Designing a minibinder against phospholipase A2-like isoform X1 from Hyla sarda

The starting design is a 64-residue minibinder that lays two helices against the target. All structures and binding outcomes described here come from computation, not measurement.

Target sequence: MSKSSRGGNKGVNAAISTRISVFAVYQVSPIPCVYSVMMVGTDAGIVEFGLMLNYVTGRLPLTSYAFYGCHCGLGGSGLPVDEIDWCCQIHDCCYDSLPHCFPLRQVYRFSRINGSITCGNDEDPDGCARRTCDCDRAAAICLQRFNQQYNRSNTFNFYRKGCWGLKPSCWDHTDPEYPHSIEHTYPNDLQK

Starting design: NEENEKVYAESDKIKAEVDKKFEKFVEKLGTGADEKELQELAADMIQALVEVKKMLDDMQAKNQ

Co-folded model of the target and the binder:
Amino acid sequence: MSKSSRGGNKGVNAAISTRISVFAVYQVSPIPCVYSVMMVGTDAGIVEFGLMLNYVTGRLPLTSYAFYGCHCGLGGSGLPVDEIDWCCQIHDCCYDSLPHCFPLRQVYRFSRINGSITCGNDEDPDGCARRTCDCDRAAAICLQRFNQQYNRSNTFNFYRKGCWGLKPSCWDHTDPEYPHSIEHTYPNDLQK
Amino acid sequence: NEENEKVYAESDKIKAEVDKKFEKFVEKLGTGADEKELQELAADMIQALVEVKKMLDDMQAKNQ
């Protein structure tokens, strides 16, 4: 018996976007993303992404992933420090692939069934809601996959240990021979 | 360094408080709470993270 009581989800997501946009400082720049996490009112999607992360990892999203490694929660510099940090660097690249969208402000809807996430958003004239949801879904799957490798010594990593080495190019993830390519990281989920 | 560890401990305390607000935000979102209440919770969470970053940046500047 299927209930079509999803109207509440749709209304709730729209309401979140409306309220948060009032604080509008928006970051789309390739300059360090220090402001994107810390800008007041920049992101309805933080809550939706946080819900998604909490669902698949069981972790509290802000305690777990704000200021983690070199690429989670802050803008990115240096070589990712572990597989979770690679998930975040790839997620940053996914957002960068949507320059005509505003992923940090993008309202979307998703369903949660048996540990799985499905992106909907049938009323999506420019495709930005679906594409932003797909980026977030991929990151959630990646973080779930490596959840048992979560290492609290990587919290506050930028401040405790610094971030060193050459930041990976987003282009490298499209090379199938690259160890952290899309094919190695999400082989079945992103190929659809 | 003991002073740095105090900053990290205070930052962790603030992050734990933010996670409690996140749990409350999710609860109220599911019950149809009004927009003003949800907006205030979101702003509180973001402001707290901004404060954590400032504390960490200030600590880093002192260490240099």

On binder helix 1, E5 forms a salt bridge with target R160, Y8 lies against target F156 and Y159, and D19 hydrogen-bonds to target L62 and T63. Binder F22 rests by target G50 and L51. On binder helix 2, V52, K53 and L56 gather around target F67. Each round is compared with the reference, the best design so far.

1. What do Y8D, D19N and I46V do together? Binder Y8 touches target F156, Y159 and R160. Binder D19 hydrogen-bonds to the target backbone at L62 and T63 and to the T63 side chain, while binder I46 has no lasting contact. Result: Predicted affinity decreases sharply, and the binder cannot be placed reliably. Losing the aromatic ring or the charged hydrogen-bond acceptor could each explain this.

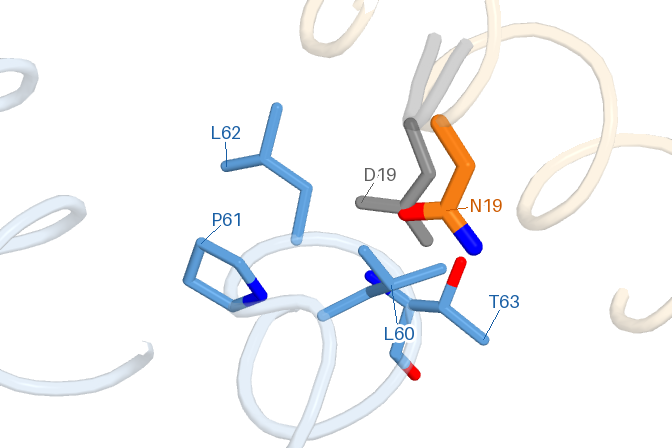
D19N on the earlier pose, with the old side chain gray, the new one orange, and target L60, P61, L62 and T63 blue. Each close-up shows one of several predicted models, with close polar atoms joined by dashes; only those that persist from model to model count as bonds in the text.

2. How do D19E and V26M fare? Besides its hydrogen bonds, binder D19 touches target L60 and T63, and binder V26 meets target L51. Result: Predicted affinity is much lower. M26 still meets target L51, but E19 loses both backbone hydrogen bonds, keeping the one to the target T63 side chain. Glutamate may be too long for this site despite having the same charge.

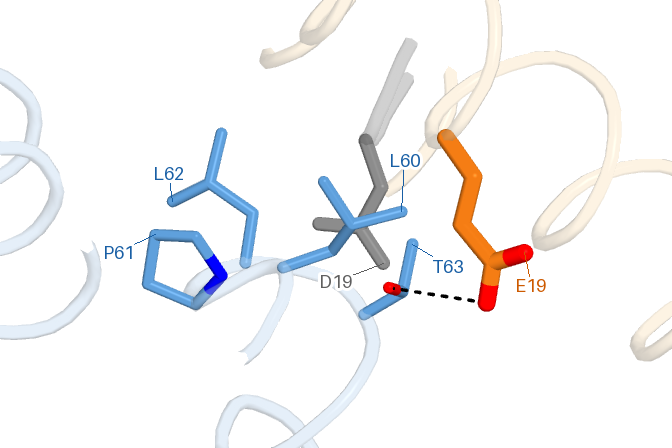
D19E beside target L60, P61, L62 and T63.

3. What about E35A and D57Y on helix 2? Binder E35 only grazes target A15, and binder D57 hydrogen-bonds to target Y159. Result: The pair is expected to hurt badly, with no dependable pose emerging. A bulky ring may not fit where D57 makes its bond, though the edits are not tested separately.

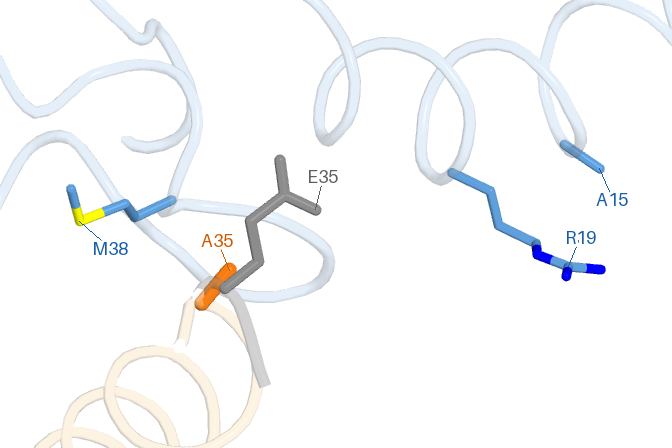
E35A with target A15, R19 and M38.

4. What happens when D19N accompanies Q39F? Binder D19 bonds to target L62 and T63, while binder Q39 has no regular partner. Result: Predicted affinity falls steeply, and the placement is uncertain. Asparagine is close to aspartate in size but neutral, so the target backbone may prefer a charged acceptor here.

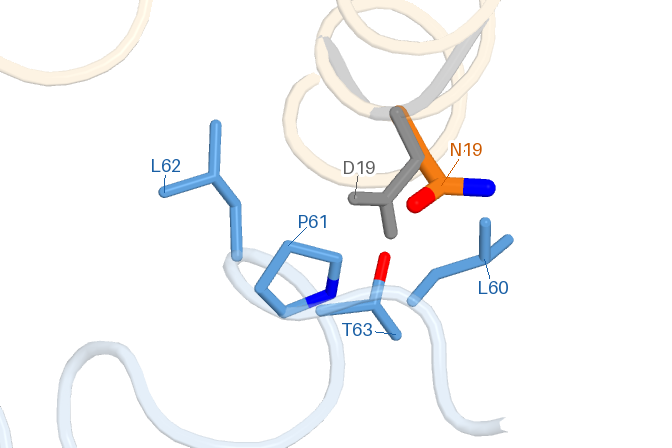
D19N on the earlier pose, near target L60, P61, L62 and T63.

5. What follows from E5L, E35D and L38M? Binder E5 pairs with target R160, binder E35 brushes target A15, and binder L38 makes no consistent contact. Result: Predicted affinity is lower. L5 and M38 do not engage the target, and D35 only skims target R19 and V22. The binder shifts, its L29 replacing V26 against target L51. The lost salt bridge may contribute, but the cause is unresolved.

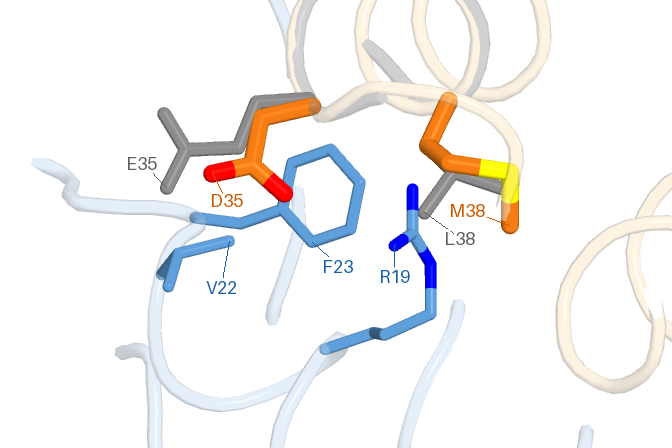
E35D and L38M on the new pose, with target R19, V22 and F23.

6. How does the design respond to E23Q and L56F? Binder E23 lies against target L60, and binder L56 sits among target F67, F156 and Y159. Result: The edits are predicted to be very harmful, leaving no trustworthy pose. Phenylalanine might crowd that aromatic cluster, although the lost charge could also matter.

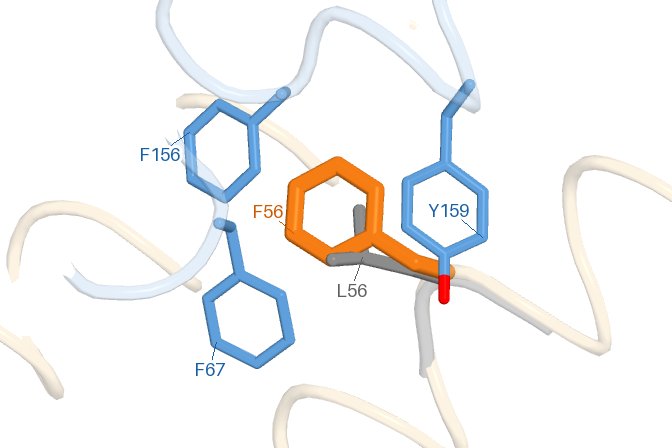
L56F on the earlier pose, among target F67, F156 and Y159.

7. What is the effect of Y8M, D12V and K53Y? Binder Y8 contacts target F156, Y159 and R160, binder D12 also touches F156, and binder K53 meets target F67 and L74. Result: Predicted affinity decreases greatly, and no clear binding arrangement is found. Adding hydrophobic character near these target residues is apparently not enough, and side-chain shape may matter too.

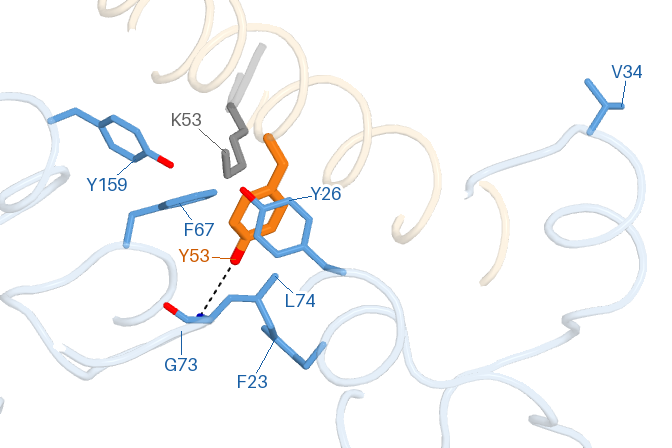
K53Y with target residues including F67, G73, L74 and Y159.

8. What do Y8F and K15L do on helix 1? Binder Y8 rests on target F156, Y159 and R160. Binder K15 hydrogen-bonds to the target backbone at T63 and A66 and touches T63 and F156. Result: Predicted affinity increases, and this design becomes the reference. F8 keeps the same partners. L15 makes a backbone hydrogen bond with target T63, still touches F156 and adds F67. Leucine plausibly suits this aromatic patch, though either edit could supply the gain.

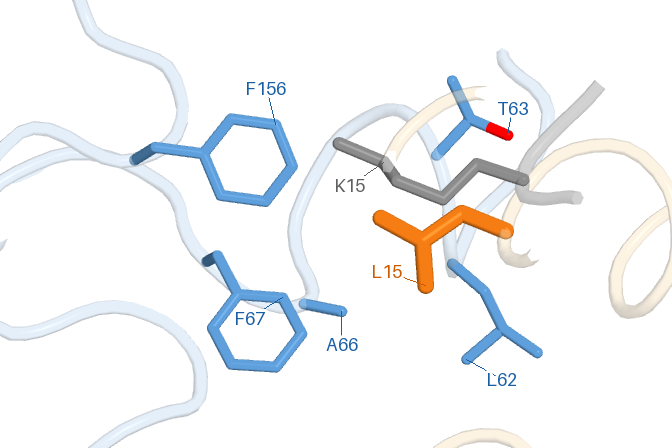
K15L beside target L62, T63, A66, F67 and F156.

9. How do F22A, A43R and L56F compare with the new reference? Binder F22 spans target V47, G50, L51, N54 and P61, binder A43 has no stable contact, and binder L56 meets target F67, F156 and Y159. Result: Predicted affinity is far lower. F56 retains those neighbours, but neither A22 nor R43 holds a contact. Removing the F22 ring probably leaves a gap, and L56F may add strain.

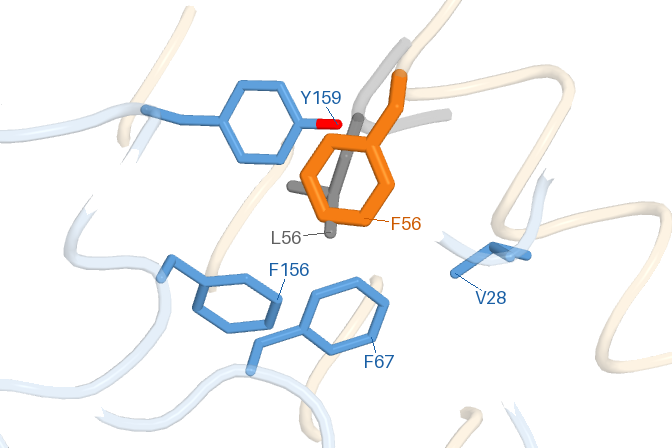
L56F with target V28, F67, F156 and Y159.

10. What comes of A43G and K53R? Binder A43 lacks a target partner, while binder K53 lies along target M38, F67 and L74. Result: These edits are expected to hurt greatly, and the pose is unresolved. Glycine may destabilize helix 2, or the broader tip of arginine may fit poorly.

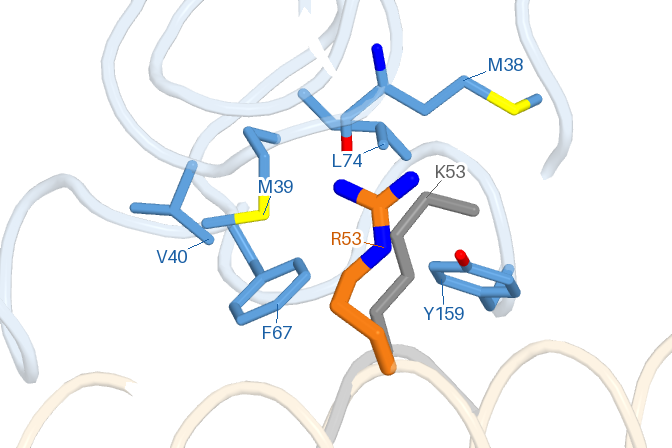
K53R on the earlier pose, near target M38, F67 and L74.

11. Do Q39N and I46M change the prediction? In the reference, binder Q39 touches target F23, and binder I46 touches the target's own I46. Result: Predicted affinity is about the same, so the reference stays. N39 grazes target I20 and V40, and M46 adds contact with target D43. Both positions seem to allow some variation.

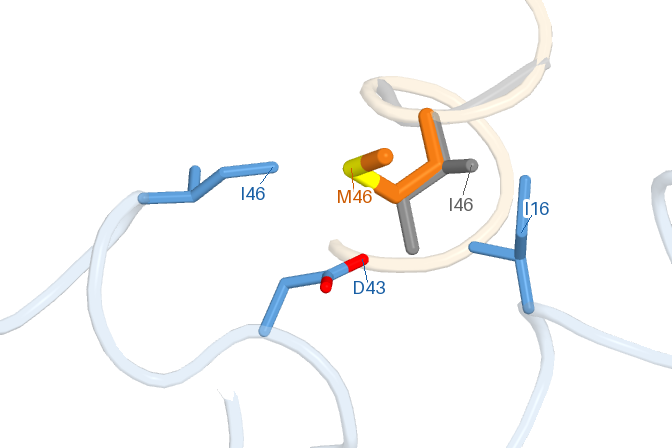
Binder edit I46M on the new pose, with target I16, D43 and I46.

12. What if E5Y and Q39F introduce aromatic rings? Binder E5 forms the salt bridge with target R160, and binder Q39 meets target F23. Result: Predicted affinity decreases. Y5 finds no lasting partner, F39 settles against target V40, and binder V26 leaves target L51. As in round 5, a large uncharged residue at position 5 accompanies a loss, but its role is not isolated.

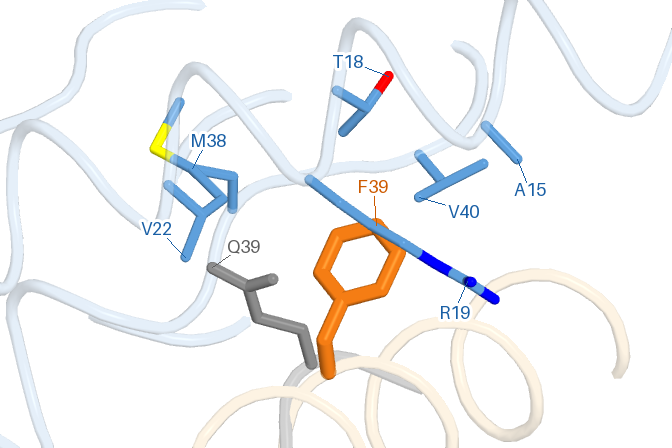
Q39F on the new pose, near target R19, V22, M38 and V40.

13. How do E5P and A42V fare? Binder E5 pairs with target R160, and binder A42 touches target F23. Result: The pair is predicted to be harmless but brings no clear gain and is not kept. P5 gives up the salt bridge, and V42 meets target V47. Either the bridge is dispensable or valine offsets its loss.

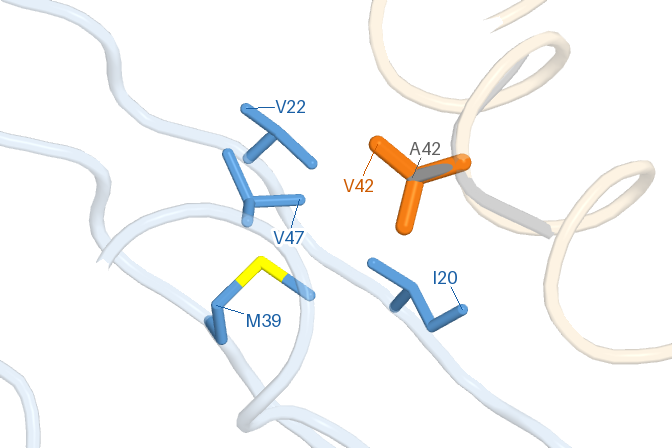
A42V on the new pose, with target I20, V22, M39 and V47.

14. What about Q39E and V52A? Binder Q39 leans on target F23, and binder V52 on target F67. Result: Predicted affinity is essentially unchanged, and the reference stands. E39 makes no regular contact, A52 just reaches target F67, and binder Q60 picks up target F158. A smaller side chain appears tolerable at position 52.

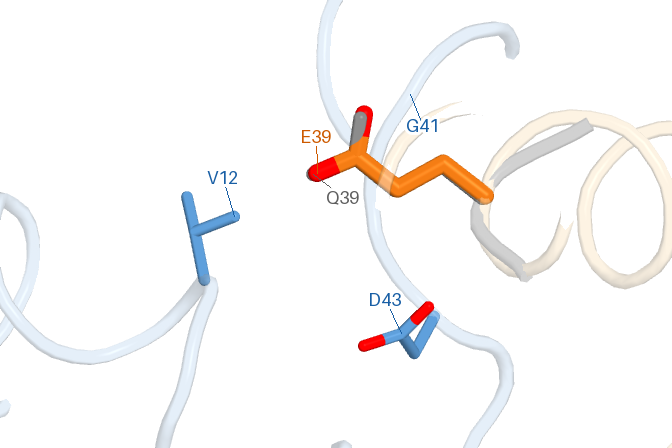
Q39E on the new pose, with target V12, G41 and D43.

15. What happens with F22Y and A33E? Binder F22 covers target V47, G50, L51, N54 and P61, while A33, in the binder's loop, has no steady partner. Result: Predicted affinity stays roughly level, and neither edit is carried forward. Y22 remains against target V47, G50 and P61 and hydrogen-bonds to the backbone of V47 and L51. Those bonds may only repay the cost of burying a hydroxyl.

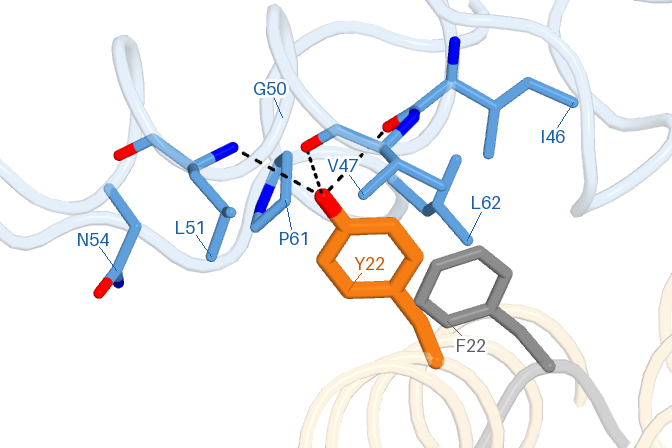
F22Y among target V47, G50, L51, N54 and P61.

16. What do L29Y, A42V and V52A do in combination? Binder L29, A42 and V52 touch target I20, F23 and F67, respectively. Result: Predicted affinity is much higher, and all three edits enter the reference. Y29 lies against target L51 and R112, and A52 stays on F67. As the pose shifts, binder L38, L41 and V42 close around target V47, while binder F25 and V26 lose their contacts. A42V and V52A each appear earlier in neutral pairs, which points toward Y29, but the edits may work jointly.

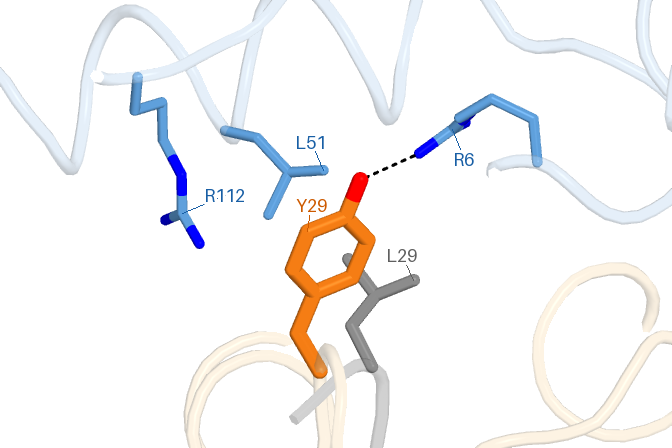
L29Y on the new pose, with target R6, L51 and R112.

17. How do L49R and the reversal A52V fare? Binder L49 touches target L62, and binder A52 touches target F67. Result: The pair is expected to help and joins the reference. R49 forms a salt bridge with target D43 and lies along target I46, L62 and A66, while V52 keeps the F67 contact. Arginine probably suits this site because its stem covers hydrophobic surface while its tip reaches an acid, though valine may contribute.

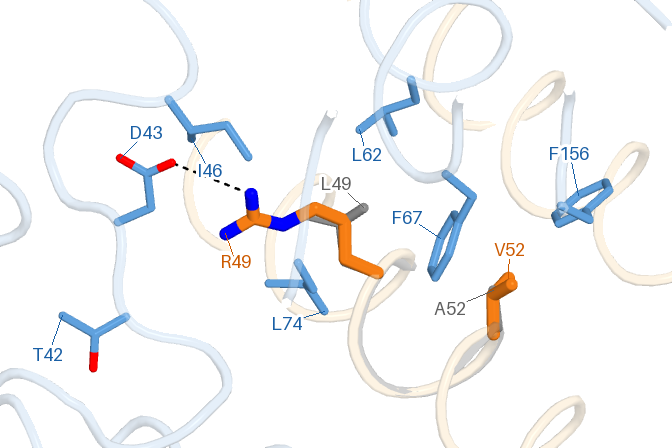
L49R and A52V on the new pose, near target D43, I46, L62 and F67.

The best design overall comes from round 17. It carries Y8F, K15L, L29Y, A42V and L49R, its interface is modelled with confidence, and its predicted affinity is far higher than that of the starting design.

Final design: NEENEKVFAESDKILAEVDKKFEKFVEKYGTGADEKELQELVADMIQARVEVKKMLDDMQAKNQ

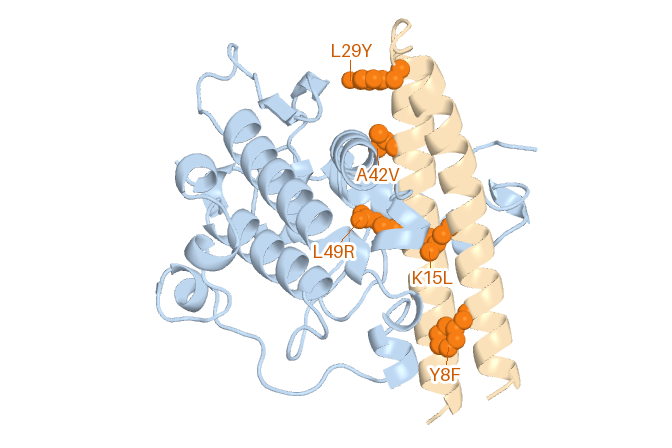
The whole final complex, with the target pale blue, the binder pale orange and side chains that differ from the start as orange spheres.

What does this target want from a binder? The predictions favor hydrophobic coverage of two patches. Target F67, F156 and Y159 take an aromatic ring at binder position 8, leucines at 15 and 56, and valine or alanine at 52. The patch around target V47 and L51 takes aromatic rings at binder positions 22, 25 and 29, supported by aliphatic side chains at 38, 41 and 42.

The favored polar contacts are binder D19 with target L62 and T63, binder R49 with target D43, and binder D57 with target Y159. The case for binder E5 pairing with target R160 is mixed.

The predictions argue against replacing binder D19 or K53, even conservatively, and against removing the ring at 22, enlarging 56 or 57, or placing glycine at 43. These cautions are inferences, since each rests on edits made in combination.